Client: The target is a D-isomer specific 2-hydroxyacid dehydrogenase catalytic domain-containing protein from Thermoprotei, possibly just one domain of it: MIRVLITDKVHQSLIEVLEKNGFRVDYKPGIEASKLMKIIGEYDAIVVRSRTKVTREIIEAAKKLKLIARAGIGLDNIDLVAAR

The starting nanobody, numbered sequentially, is: QVQLVESGGGSVQAGGSLRLSCVASGDTGYIRRVGWFRQAPGKEREGVAALRTKDGRTYYADSVKGRFTVSLDNAKNTVYLQMNSLKPEDTALYYCAAVNSSGRLTIRPDDFDYWGQGTQVTVSA

Computed backbone of the complex, before any changes:
Amino acid sequence: MIRVLITDKVHQSLIEVLEKNGFRVDYKPGIEASKLMKIIGEYDAIVVRSRTKVTREIIEAAKKLKLIARAGIGLDNIDLVAAR
Amino acid sequence: QVQLVESGGGSVQAGGSLRLSCVASGDTGYIRRVGWFRQAPGKEREGVAALRTKDGRTYYADSVKGRFTVSLDNAKNTVYLQMNSLKPEDTALYYCAAVNSSGRLTIRPDDFDYWGQGTQVTVSA
């Protein structure tokens, strides 16, 4: 099952859409960078807004991460960046 | 954010029953799993029961199966733990926990993000 981490505050509708499409969604808005480093290795995708900086250190810790997505206000500015 | 407040703890003789309540407030629409945990003095916190909010599926520690029942009242944002046939070994501080993850139903403390303050349950012989 594809695991998605959401690190910033988003509307429930995004979570519901992802869940309806068979993704496991872990919603952790406001997660600190040190905790993010510890858990990111468990995820296939991360959804962020402007608060979460996906640094080189985070990318290196993210052993199986395949997708980084940025959610905009109202979900209309989702920007996709392939990891790896 | 989510706040959890437990109530319903107390003292009871072995063989008795108690019902614990956990009222959730705040951003409760994001919660996907809830659970009950306990910690006896000098011991690590251990999982007791968990419930998935989507379908009501439950999971129990072997030590409480058949005696404890976890349930959810969505209208009241309240999680219950019905504890029957209580034993002195059930004496502990009981915690409610929640997480915004749609993953596997577990009773591992590390899988839960929001915690209540706990309510004491004391079972005398």

Consultant: All the structures and outcomes here are model predictions, untested by experiment.

Client: If the binder carries Arg32Asn in CDR1, does binding get stronger?

Consultant: No, it is predicted to weaken. The substitution removes a positive charge, but neither design has a reliable pose, so contacts cannot explain the loss.

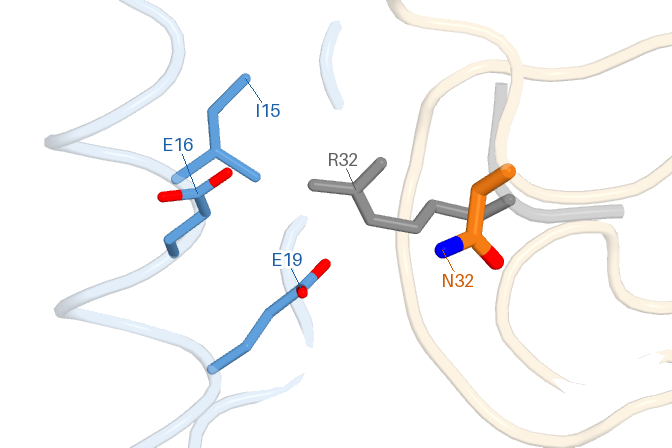
Arg32Asn with target Ile15, Glu16 and Glu19; close-ups show the old side chain gray, the new one orange and target residues blue. Dashes in these pictures mark polar contacts in a single prediction; the text follows the consensus of the predictions, so the two can differ.

Client: True or false: Arg32Thr makes it a weaker binder.

Consultant: True, as modelled, and the pose stays uncertain. Two short, neutral replacements have lost, hinting that arginine's reach or charge matters.

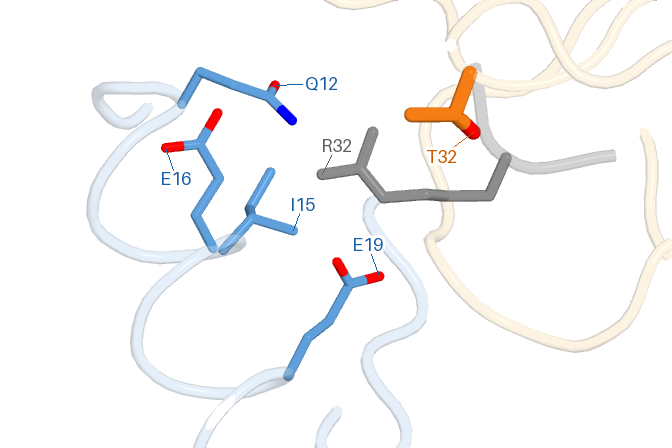
Arg32Thr with target Gln12, Ile15, Glu16 and Glu19.

Client: Is the Tyr30His variant, also in CDR1, a stronger or weaker candidate?

Consultant: Weaker, the predictions suggest. Histidine offers a smaller, more polar ring, but there is no settled pose to show why that hurts.

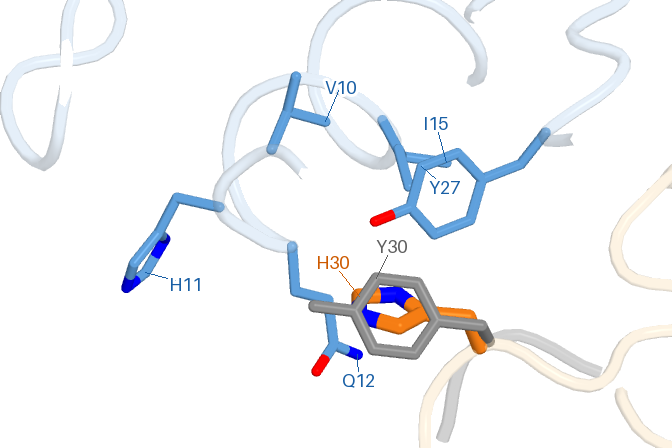
Tyr30His with target Val10, Gln12, Ile15 and Tyr27.

Client: Would Gly29Trp, next door, bind less well than the running best?

Consultant: Yes, it is expected to. A bulky ring replaces flexible glycine, and the binder still finds no definite placement.

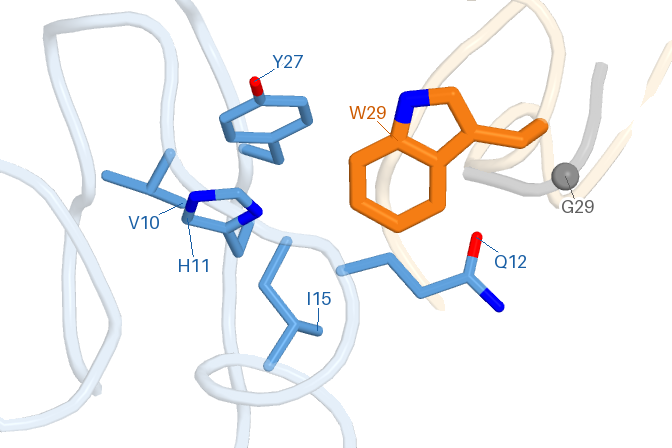
Gly29Trp with target His11, Gln12 and Ile15.

Client: What does Ser102Tyr, in CDR3, do to the strength of the complex?

Consultant: It weakens it in the model. Tyrosine keeps a hydroxyl and adds aromatic surface, but yields no dependable contacts to interpret.

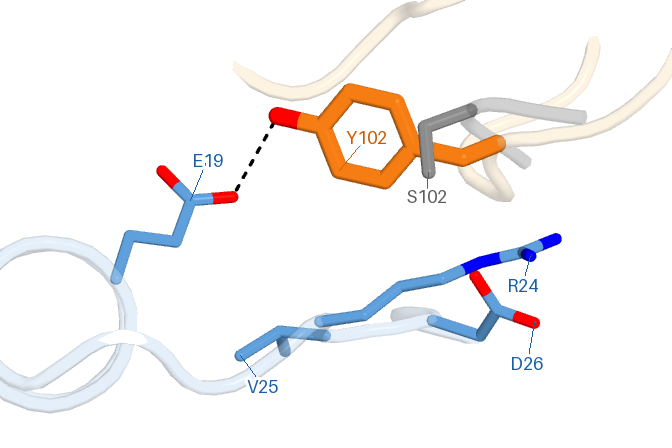
Ser102Tyr with target Glu19, Arg24 and Val25, the old binder overlaid on the new pose.

Client: With Gly29Tyr, Ser102Leu and Gly103Trp together, does binding get stronger?

Consultant: No, it is computed to weaken. Adding hydrophobic bulk to both loops leaves the pose unresolved, and no one substitution can be blamed.

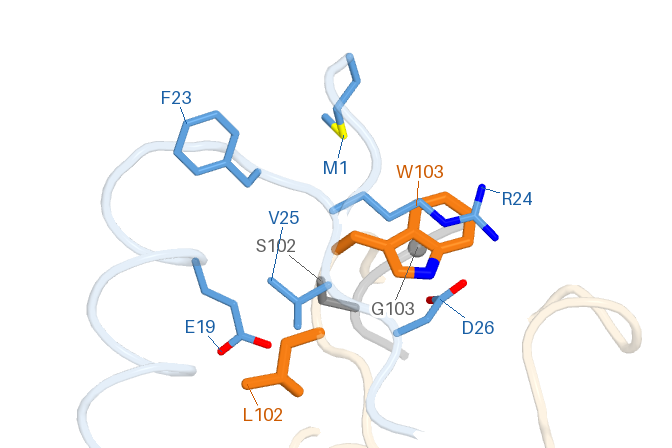
Ser102Leu and Gly103Trp with target Glu19, Phe23, Arg24 and Asp26.

Client: True or false: Arg33Tyr, in CDR1, weakens binding.

Consultant: True, by prediction. It trades a positive charge for a ring, but both poses are too uncertain to supply a reason.

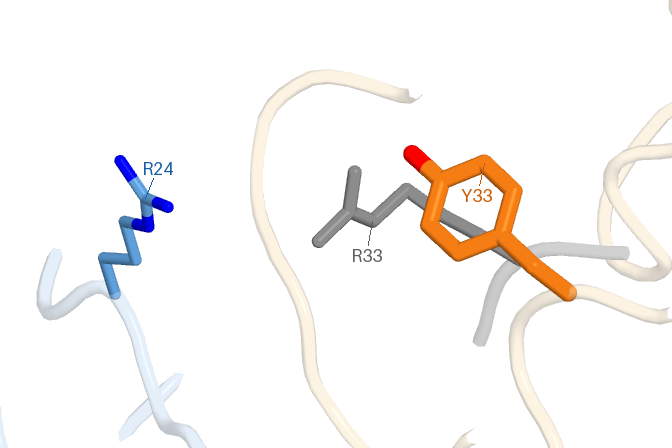
Arg33Tyr with target Arg24.

Client: Do Tyr30Arg, Ser101Ile and Arg104Glu together make a stronger or weaker candidate?

Consultant: Weaker, according to the model. CDR1 gains a charge, while CDR3 loses a hydroxyl and has a charge reversed. With no trustworthy pose, the cause is unclear, and the starting design remains the running best.

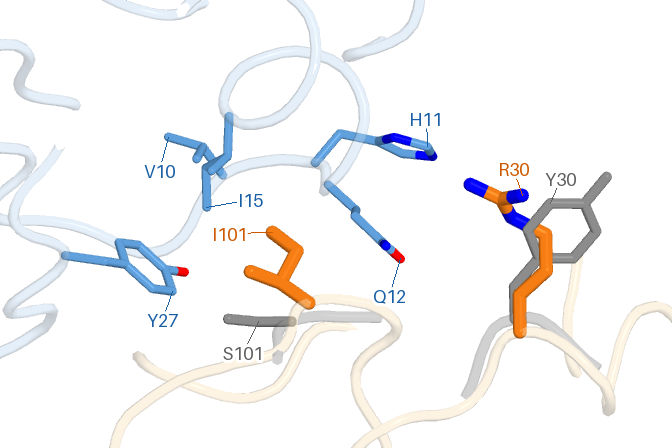
Ser101Ile and Tyr30Arg with target Gln12, Ile15 and Tyr27, the old binder overlaid on the new pose.

Client: Would Arg104Pro, in CDR3, bind less well than the running best?

Consultant: No, it is predicted to bind better, and it carries forward. A defined pose emerges, with Pro104 just grazing target Arg24. So light a contact explains little. Proline may stiffen the loop, and it removes a positive charge that Arg24 could repel.

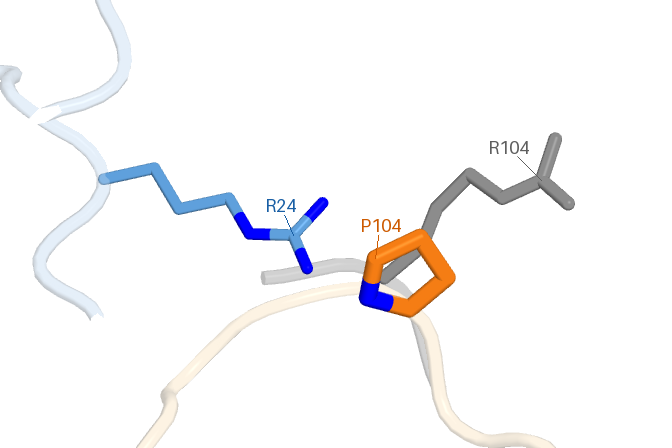
Arg104Pro with target Arg24.

Client: What does Gly29Arg do to the complex?

Consultant: It weakens it, as computed. Gly29 only brushes Gln12 on the target's helix, whereas arginine rests against it, so the added contact does not explain the result. Every replacement tried here is large, and the loop may need glycine's small size or flexibility.

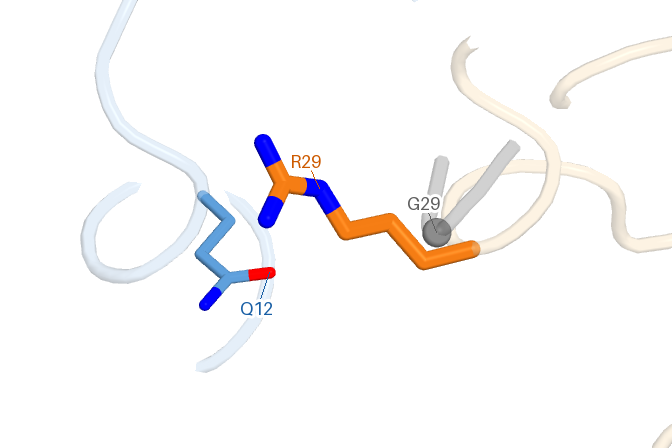
Gly29Arg with target Gln12.

Client: If CDR3 carries Asn100Phe, Ser102Asn and Pro109Val, does binding get stronger?

Consultant: Yes, in the predictions, and all three join the running best. Ser102 only skims target Glu19 and Val25, while Asn102 packs against Glu19 and hydrogen-bonds to the backbone of Phe23 and Val25. Phe100 keeps the packing on target Tyr27 but loses Asn100's hydrogen bonds to that residue's backbone. Position 109 makes no lasting contact either way. An amide suits an exposed strand edge, but this step cannot separate the three contributions.

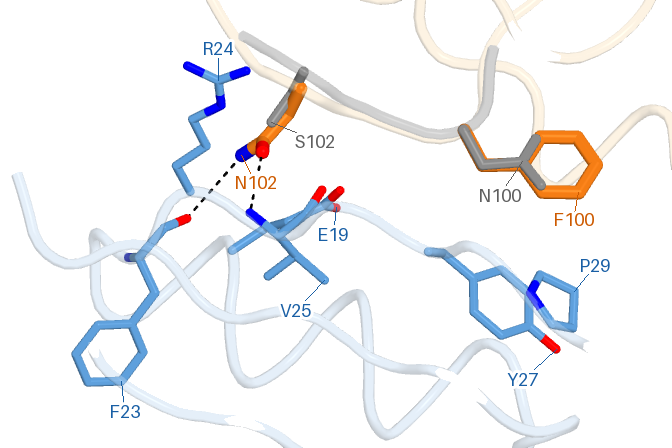
Ser102Asn and Asn100Phe with target Glu19, Phe23, Val25 and Tyr27.

Client: True or false: Arg32Glu makes it a weaker binder.

Consultant: True, and the predicted loss is large. Arg32 lies against Glu19 on the target's helix and forms a salt bridge with it. With glutamate, the pose is no longer reliable. Like charges probably repel, and since neutral asparagine and threonine also lost, the positive charge itself seems valuable.

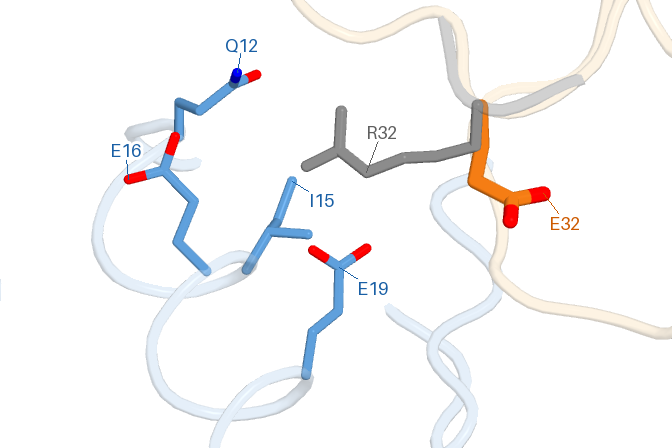
Arg32Glu with target Glu16 and Glu19, the variant overlaid on the earlier design's pose.

Client: Is Tyr30Asp a stronger or weaker candidate?

Consultant: Far weaker, as modelled. Tyr30 packs against target Gln12, Ile15 and Tyr27 and hydrogen-bonds to the backbone of Val10 and Gln12. Aspartate leaves no convincing pose. This partly hydrophobic patch seems to want a large ring with a polar tip, which fits histidine falling short too.

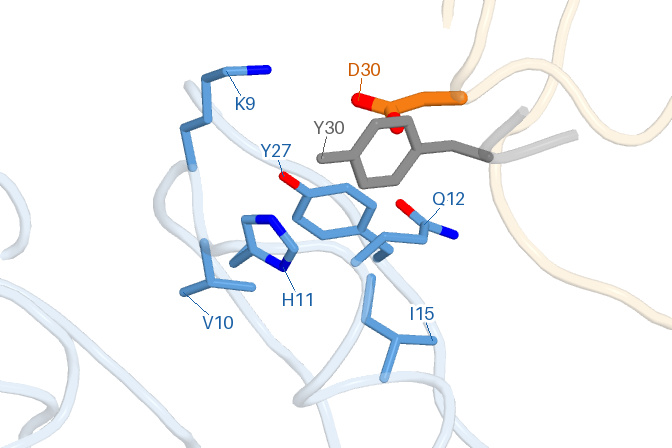
Tyr30Asp with target Val10, Gln12, Ile15 and Tyr27.

Client: Would Arg32Met, Arg33His and Gly103Leu together bind less well than the running best?

Consultant: Yes, much less well by prediction, with the pose becoming uncertain. Methionine is long but cannot keep Arg32's salt bridge to target Glu19. Arg33 sits near the like-charged target Arg24, which Gly103 touches lightly. The lost salt bridge is a plausible cause, though either other substitution could contribute.

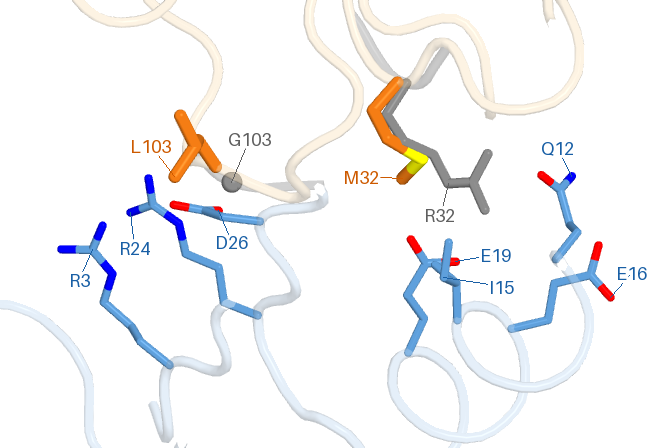
Arg32Met and Gly103Leu with target Glu19, Arg24 and Asp26, the variant overlaid on the earlier design's pose.

Client: What does Ser101Lys do to the complex?

Consultant: It weakens it sharply in the model. Ser101 nestles against Asp26 on the target's strand and hydrogen-bonds to it. Lysine might seem a natural partner for aspartate, yet it gives no dependable pose. The spot probably needs a small side chain that can bond at close range.

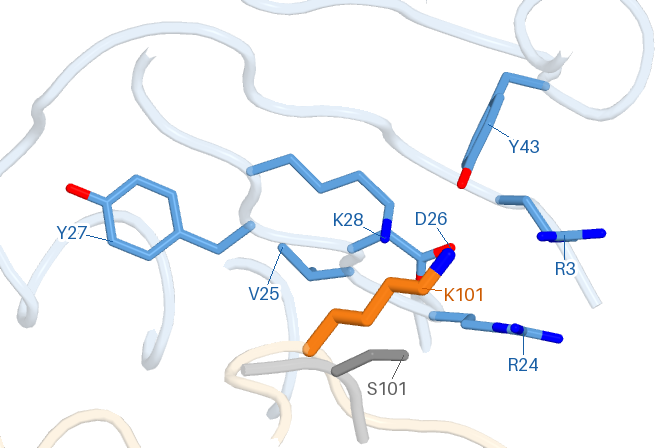
Ser101Lys with target Arg24, Asp26 and Lys28, the variant overlaid on the earlier design's pose.

Client: If the binder carries Arg33Gln, does binding get stronger?

Consultant: Yes, it is expected to, and this becomes the running best. Arg33 holds a positive charge close to target Arg24, whereas Gln33 has no persistent target contact. Elsewhere, backbone-to-backbone hydrogen bonds appear from binder Phe100 to target Tyr27 and from binder Asn102 to target Val25. Easing the repulsion may let CDR3 settle along the strand. But tyrosine lost here in the starting design, as did histidine in combination, so side-chain shape or the surrounding sequence probably matters too.

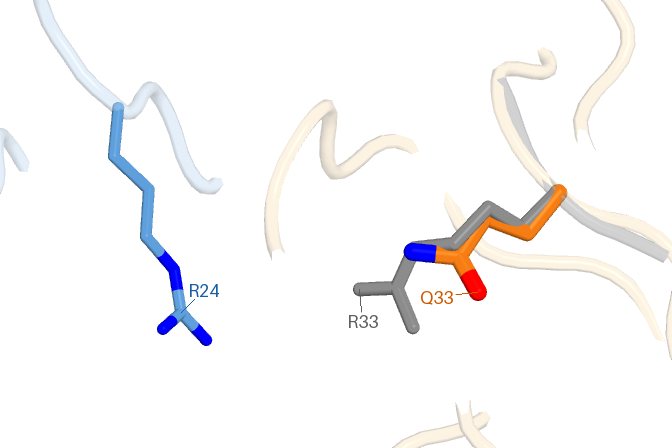
Arg33Gln with target Arg24.

Client: True or false: Asn102Trp weakens binding.

Consultant: True, with a large predicted drop. Asn102 packs against target Glu19 and Arg24 and hydrogen-bonds to the backbone of Phe23 and Val25. With tryptophan, the binder has no clear placement. The ring probably cannot fit or replace the amide's bonds, consistent with the earlier losses for tyrosine and, in combination, leucine.

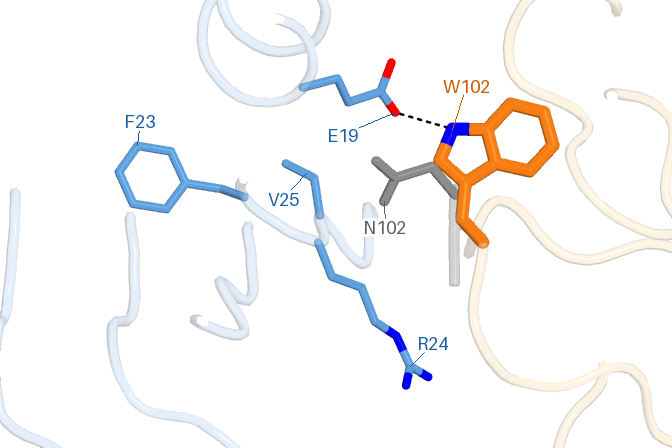
Asn102Trp with target Glu19, Phe23, Arg24 and Val25.

Client: Which design is best overall?

Consultant: The one carrying Arg33Gln, Asn100Phe, Ser102Asn, Arg104Pro and Pro109Val. It is predicted to bind far better than the start, with a confidently modelled interface: QVQLVESGGGSVQAGGSLRLSCVASGDTGYIRQVGWFRQAPGKEREGVAALRTKDGRTYYADSVKGRFTVSLDNAKNTVYLQMNSLKPEDTALYYCAAVFSNGPLTIRVDDFDYWGQGTQVTVSA

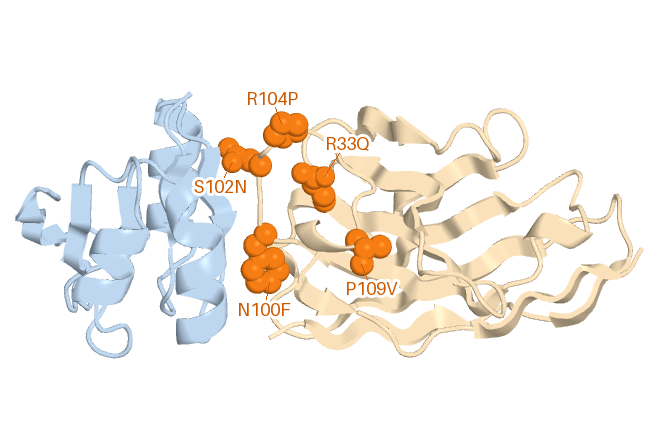
The final complex, with the target pale blue, the binder pale orange and side chains that differ from the start as orange spheres.

Client: What does this target want from a binder?

Consultant: The predictions favor a CDR3 that pairs with the target's strand from Arg24 to Tyr27, while CDR1 holds the neighboring helix.

In CDR1, they favor tyrosine at 30, to pack on target Gln12, Ile15 and Tyr27 and bond to the nearby backbone, and arginine at 32, to pair with target Glu19. Position 29 does best as glycine, and 33 as neutral glutamine.

In CDR3, they favor small, polar serine at 101 for target Asp26 and compact asparagine at 102 for the backbone of target Phe23 and Val25. Phe100 packs and pairs backbones with target Tyr27, though neither it nor Val109 is tested alone. Proline suits 104, resting against target Arg24. Binder Asp113, never varied, forms salt bridges with target Lys28 and Lys35, suggesting an acid belongs there.

The predictions disfavor bulk at binder positions 29, 101 and 102, acids at 30 and 32, and arginine at 33 or 104, near the target's own Arg24.